A tyrosine on one strand of the target, a FeoA domain protein from Eubacteriales, lay at the centre of this site, where all three CDR loops of a nanobody met it. Every structure and outcome described here was computed rather than measured, the effect of each substitution being inferred from a predicted complex.

Target sequence: MPLLLAETGTSYTIVRICGSEKIKHYLESLGFIAGTAIVVVSKFNDYFLVNVKGSRIGIGREMAKRVIIR

Starting nanobody: DVQLVESGGGLVQPGGSLRLSCAASGFTINDYLMGWFRQAPGKEREFIGAIERRSDSTYYAISERGRFTISRDNSKNTLYLQMNSLRPEDTAVYYCAAGRPDYEVFNTEDGYAYWGQGTLVTVSS

With each chain numbered sequentially, not by an antibody scheme, that tyrosine was Y47. Around it the target presented the strand residues F44 and L49, the loop residue N45, a strand running from R56 to G60, and a helical surface bearing K22, I23, Y26 and M63. Each variant was built on, and compared with, the best design so far, called the incumbent.

## Variant 1: E52G

E52G removed a CDR2 side chain that hydrogen-bonded to target N45 and packed against Y47. The substitution was predicted to be highly beneficial for binding and was carried forward. Glycine only grazed Y47, and binder Y59 lost that ring, but binder Y59 and F106 both reached target L49, while binder S57 settled against N45. Removing the glutamate probably let its neighbours fit more closely.

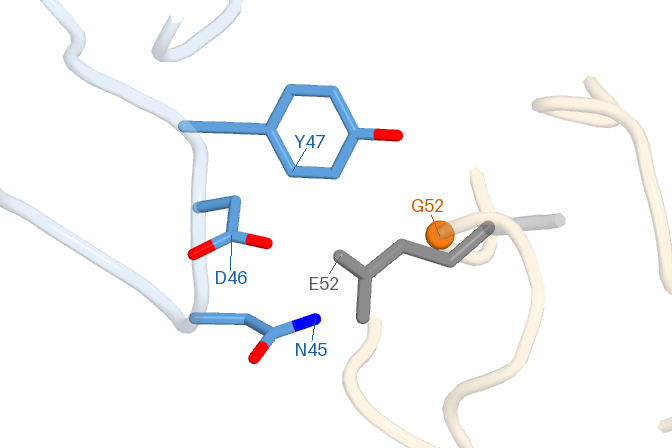
E52G is shown with target N45, D46 and Y47, with the old side chain gray, the new orange and the target blue, as in all close-ups. These views use one predicted model apiece and draw its polar contacts as dashes; the text follows the consensus of the predictions, so the two can differ.

## Variant 2: L33V

L33V shortened the CDR1 leucine that rested on target Y47. The prediction placed it far below the incumbent. Valine still touched Y47, but binder S57 shifted its packing from target N45 to F44, and binder Y103 and V105 lost target I23 and M63, respectively. The shorter side chain may have kept its contact at the cost of displacing the other loops.

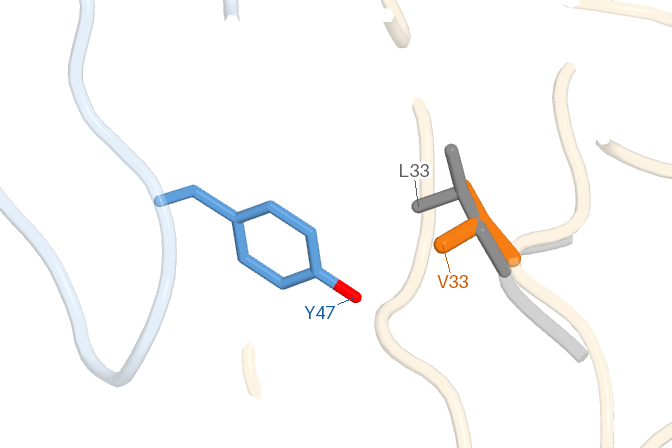
L33V is shown beside target Y47.

## Variant 3: L33A+Y103F

L33A+Y103F trimmed the leucine on target Y47 and took the hydroxyl from a CDR3 tyrosine lying against target K22, I23 and Y26. This variant was expected to bind much more loosely. No reliable pose emerged, and the effects of the two substitutions could not be separated here.

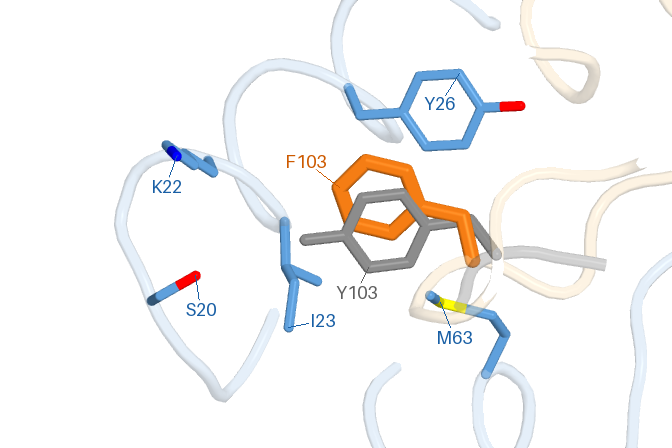
Y103F is shown with target S20, K22, I23, Y26 and M63.

## Variant 4: N107S

N107S replaced a CDR3 asparagine that hydrogen-bonded to the backbone of target R56 and G58 and packed against I57. Modelled recognition was far poorer than in the incumbent. The nanobody could not be placed with confidence, but serine was plausibly too short to bridge the same backbone groups.

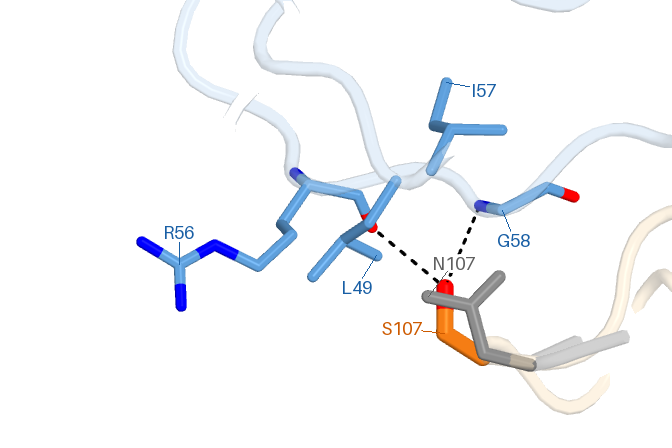
N107S is shown with target L49, R56, I57 and G58.

## Variant 5: S55T+Y103R

S55T+Y103R changed a CDR2 serine hydrogen-bonded to target N45, together with the tyrosine on target K22, I23 and Y26. Predicted engagement strengthened, and both substitutions joined E52G in the incumbent. Binder T55 packed against N45 while binder S57 ceased to, and R103 lay against target Y26 and M63. Arginine's long, flexible stem may have suited that helical surface, although neither substitution could be credited alone.

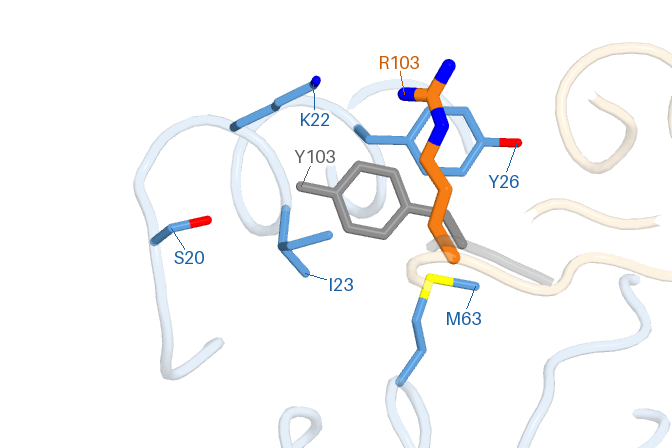
Y103R is shown with target S20, K22, I23, Y26 and M63.

## Variant 6: L33A

L33A, this time alone, reduced the leucine on target Y47 to a methyl side chain. It was predicted to be severely detrimental to binding. The model settled on no trustworthy arrangement. Alanine probably left uncovered much of the ring surface that leucine had buried.

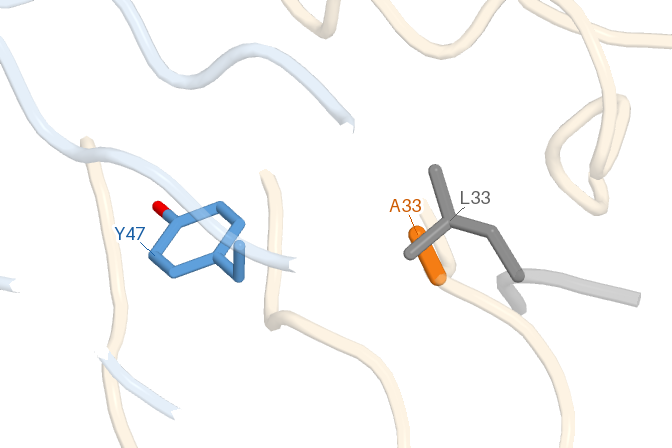
L33A is shown beside target Y47.

## Variant 7: Y59M

Y59M exchanged a CDR2 ring touching target F44 and L49 for a flexible thioether. The computed ranking put it above the incumbent, which it replaced. Methionine contacted F44 and Y47, and packing against target N45 passed from binder T55 back to S57. An unbranched chain probably adapted to the two target rings more easily than tyrosine had.

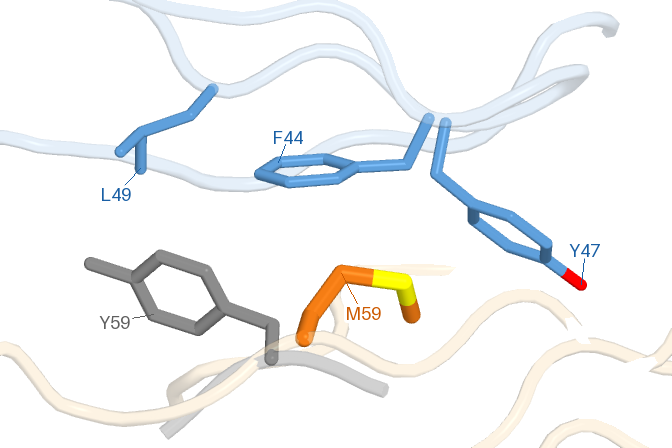
Y59M is shown with target F44, Y47 and L49.

## Variant 8: R53L

R53L replaced a CDR2 arginine whose backbone hydrogen-bonded to target Y47. The variant was predicted to bind far more weakly. Leucine scarcely met Y47, binder T55 lost a hydrogen bond to target N45, and binder S57 no longer packed against F44 or N45. Although the original contact ran through the backbone, the arginine side chain may have helped hold the loop in position.

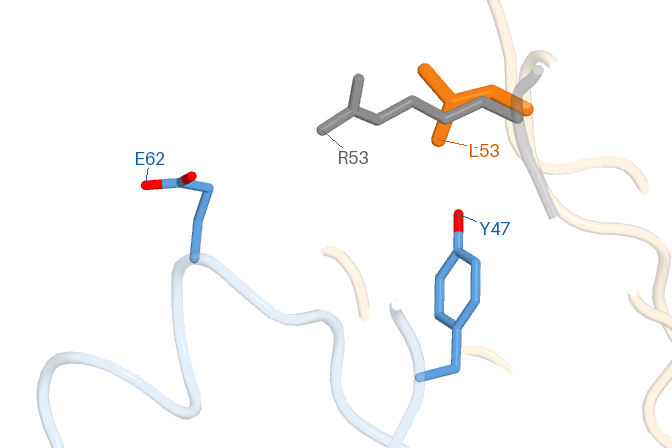
R53L is shown with target Y47 and E62.

## Variant 9: N107L

N107L put a hydrocarbon of similar size in place of the amide that touched target I57 and bonded to the backbone of R56 and G58. Predicted recognition fell far short of the incumbent's. No dependable structure resulted, but leucine's inability to make those hydrogen bonds suggested that size alone was insufficient here.

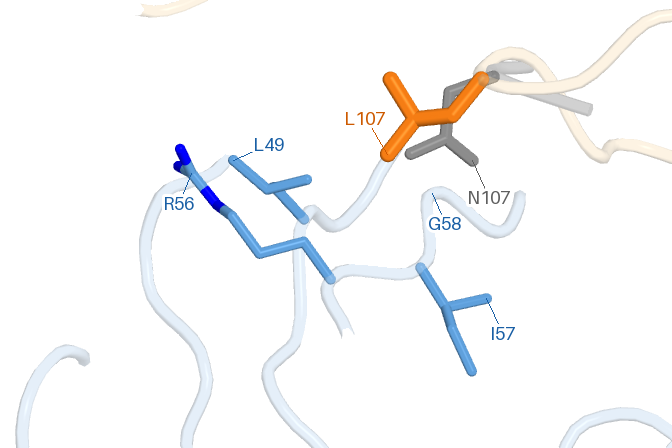
N107L is shown with target L49, R56, I57 and G58.

## Variant 10: L33F+R103S

L33F+R103S enlarged the leucine on target Y47 and shortened the arginine on target Y26 and M63. Modelled engagement faded sharply. Binder F33 touched Y47 and G60, whereas S103 kept only Y26. CDR2 also rearranged: G52 and S57 gained backbone hydrogen bonds to target Y47 as R53 lost its own, S57 moved its packing from target F44 to Y47, and T55 lost its bond to target N45. Crowding around Y47, reduced cover of the helices, or both could have been responsible.

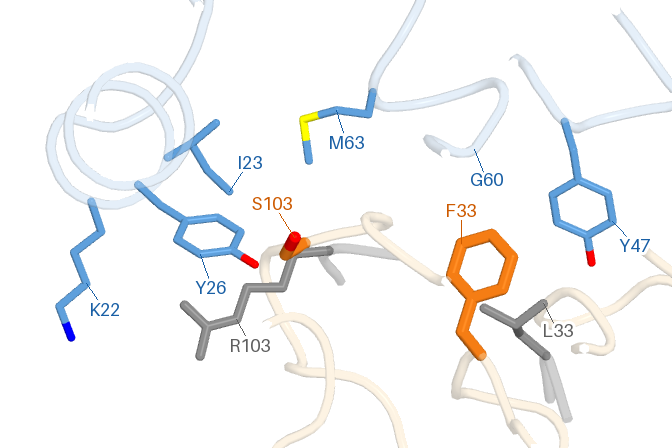
L33F+R103S is shown with target K22, I23, Y26, Y47, G60 and M63.

## Variant 11: L33V

L33V again shortened the leucine on target Y47, now in an incumbent that had acquired S55T+Y103R and Y59M. It was predicted to be strongly detrimental to binding, and this time the pose was uncertain. The intervening substitutions had apparently not relaxed the need for leucine's reach.

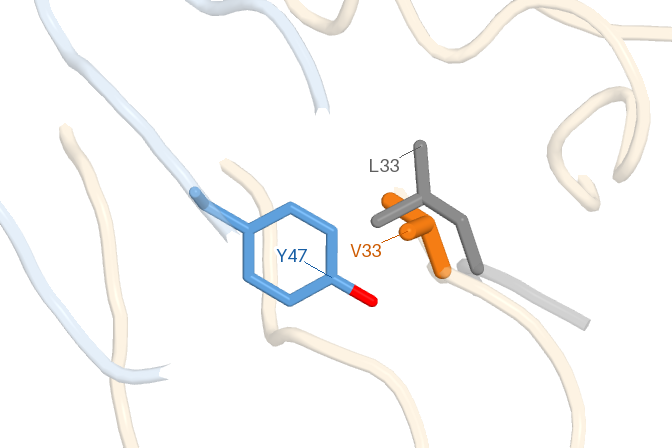
L33V is shown next to target Y47.

## Variant 12: M59I+F106H

M59I+F106H altered two binder residues that both contacted target F44 and Y47. F106, in CDR3, also touched target L49 and G58 and shared a backbone hydrogen bond with the latter. The calculation placed the pair far below the incumbent and yielded no convincing pose. A polar histidine may have suited the nonpolar patch poorly, or branched isoleucine may have fitted less well than methionine; neither was tested alone.

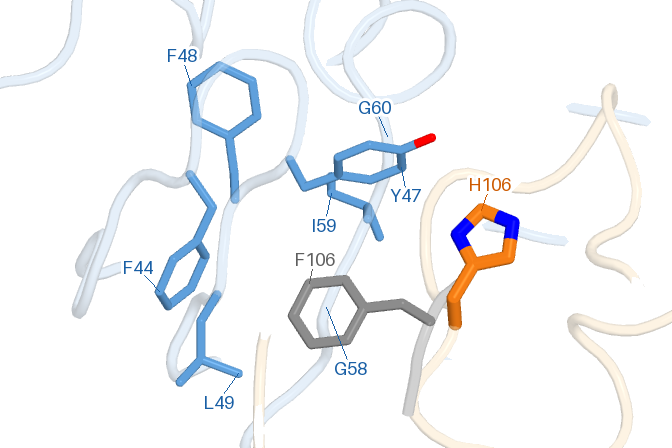
F106H, with the variant laid onto the earlier design's pose, is shown with target F44, Y47, F48, L49, G58, I59 and G60.

## Variant 13: L33W

L33W introduced an indole where leucine met target Y47. The nanobody was expected to bind much less tightly. Its placement was too uncertain for contacts to be read, but tryptophan was probably too bulky for a spot where the three loops converged.

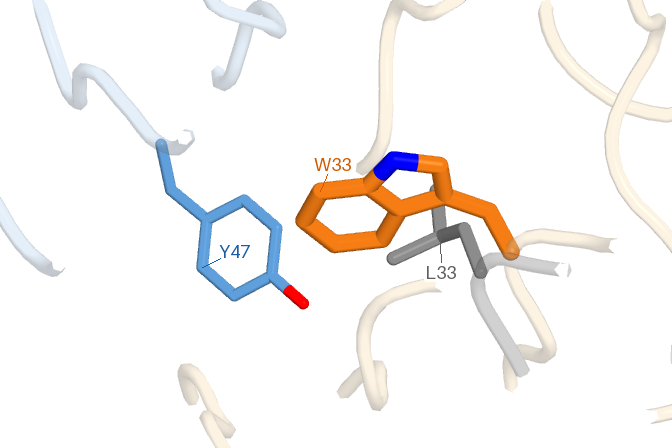
L33W is shown beside target Y47.

## Variant 14: S57Y

S57Y enlarged a CDR2 serine that lay against target F44 and N45 and hydrogen-bonded to the latter. Computed recognition was much poorer than in the incumbent. Tyrosine retained F44 but lost N45, and binder R103 came close to the similarly positive target K22. The lost hydrogen bond and the repulsion may both have contributed.

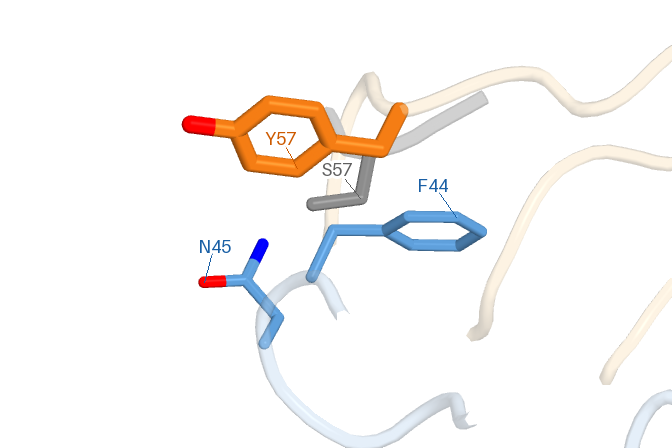
S57Y is shown with target F44 and N45.

## Variant 15: N107Y

N107Y placed a phenol where asparagine touched target I57 and bonded to the backbone on either side of it. Predicted engagement weakened greatly, with no credible pose. Together with the serine and leucine results, this suggested that the strand called for both the length and the hydrogen-bonding pattern of asparagine.

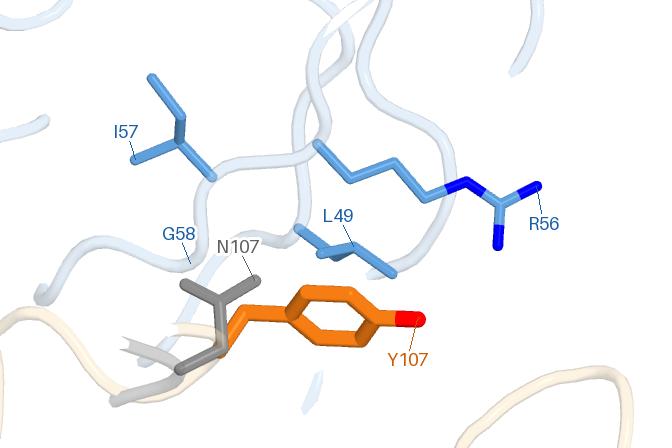
N107Y is shown with target L49, R56, I57 and G58.

## Variant 16: M59F

M59F put an aromatic ring in place of the methionine contacting target F44 and Y47. It was predicted to impair binding substantially. Phenylalanine kept F44 but missed Y47, as the tyrosine that methionine replaced had done, and binder S57 lost its packing against F44 and N45. Flexibility seemed to matter here beyond hydrophobicity alone.

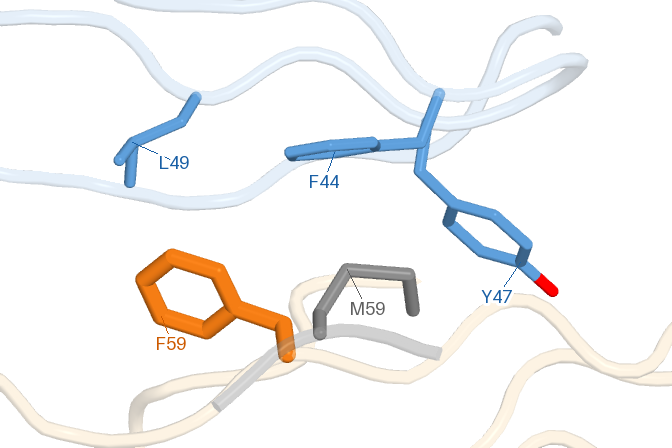
M59F is shown with target F44, Y47 and L49.

## Variant 17: G52K

G52K added a long, positive side chain where glycine just brushed target Y47. The prediction ranked it far beneath the incumbent and left the pose unresolved. Since glutamate and lysine both fared much worse than glycine, bulk or backbone freedom was a likelier explanation than the sign of the charge.

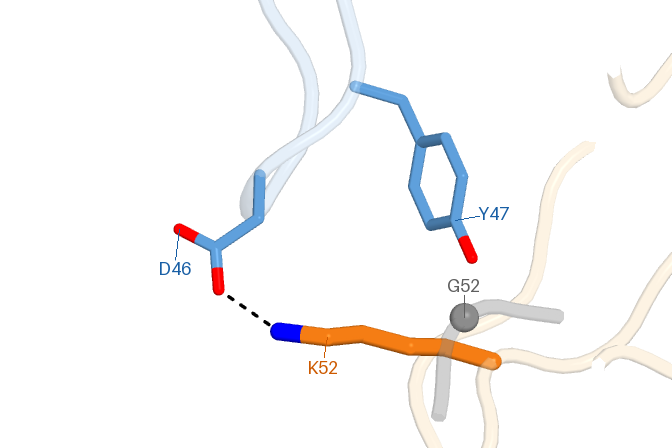
G52K is shown with target D46 and Y47.

## Variant 18: E104I

E104I replaced a CDR3 glutamate that packed against and hydrogen-bonded to target Y47 while pairing its backbone with that of target G60. The variant was predicted to bind far more loosely. No reliable complex was obtained, but losing the side-chain bond to Y47 was a likely cause, and branching may also have disturbed the backbone pairing.

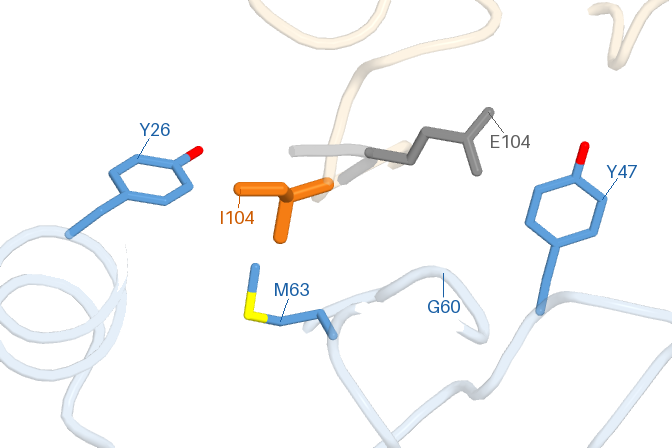
E104I is shown with target Y26, Y47, G60 and M63.

## The resulting interface

The best design overall was variant 7, which carried E52G+S55T+Y59M+Y103R. It was predicted to bind far better than the starting nanobody, and its interface was modelled with confidence.

Final sequence: DVQLVESGGGLVQPGGSLRLSCAASGFTINDYLMGWFRQAPGKEREFIGAIGRRTDSTMYAISERGRFTISRDNSKNTLYLQMNSLRPEDTAVYYCAAGRPDREVFNTEDGYAYWGQGTLVTVSS

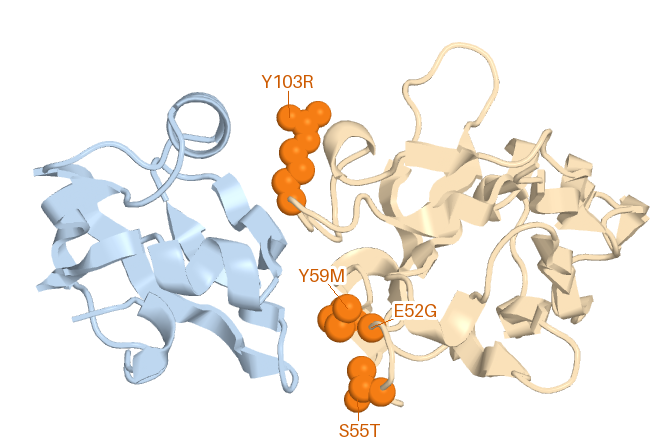
The whole final complex is shown with the target pale blue, the binder pale orange and the side chains that differ from the start as orange spheres.

The predictions favored a binder that surrounded target Y47 and ran CDR3 along the strand from R56 to G60. In CDR3, that meant glutamate at 104 to bond with Y47, phenylalanine at 106 to cover F44, Y47 and L49, and asparagine at 107 to hold the target backbone. Binder V105 and R103 covered target Y26 and M63, although the evidence for R103, like that for T55 and F106, came only from paired substitutions.

In the other loops, the predictions favored medium-sized leucine at 33, glycine at 52, arginine at 53, small hydroxyl-bearing residues at 55 and 57 facing target N45, and flexible methionine at 59. They disfavored smaller or aromatic residues at 33, long charged chains at 52, rings at 57 or 59, branched hydrocarbons at 53 or 104, and every tested replacement of the amide at 107.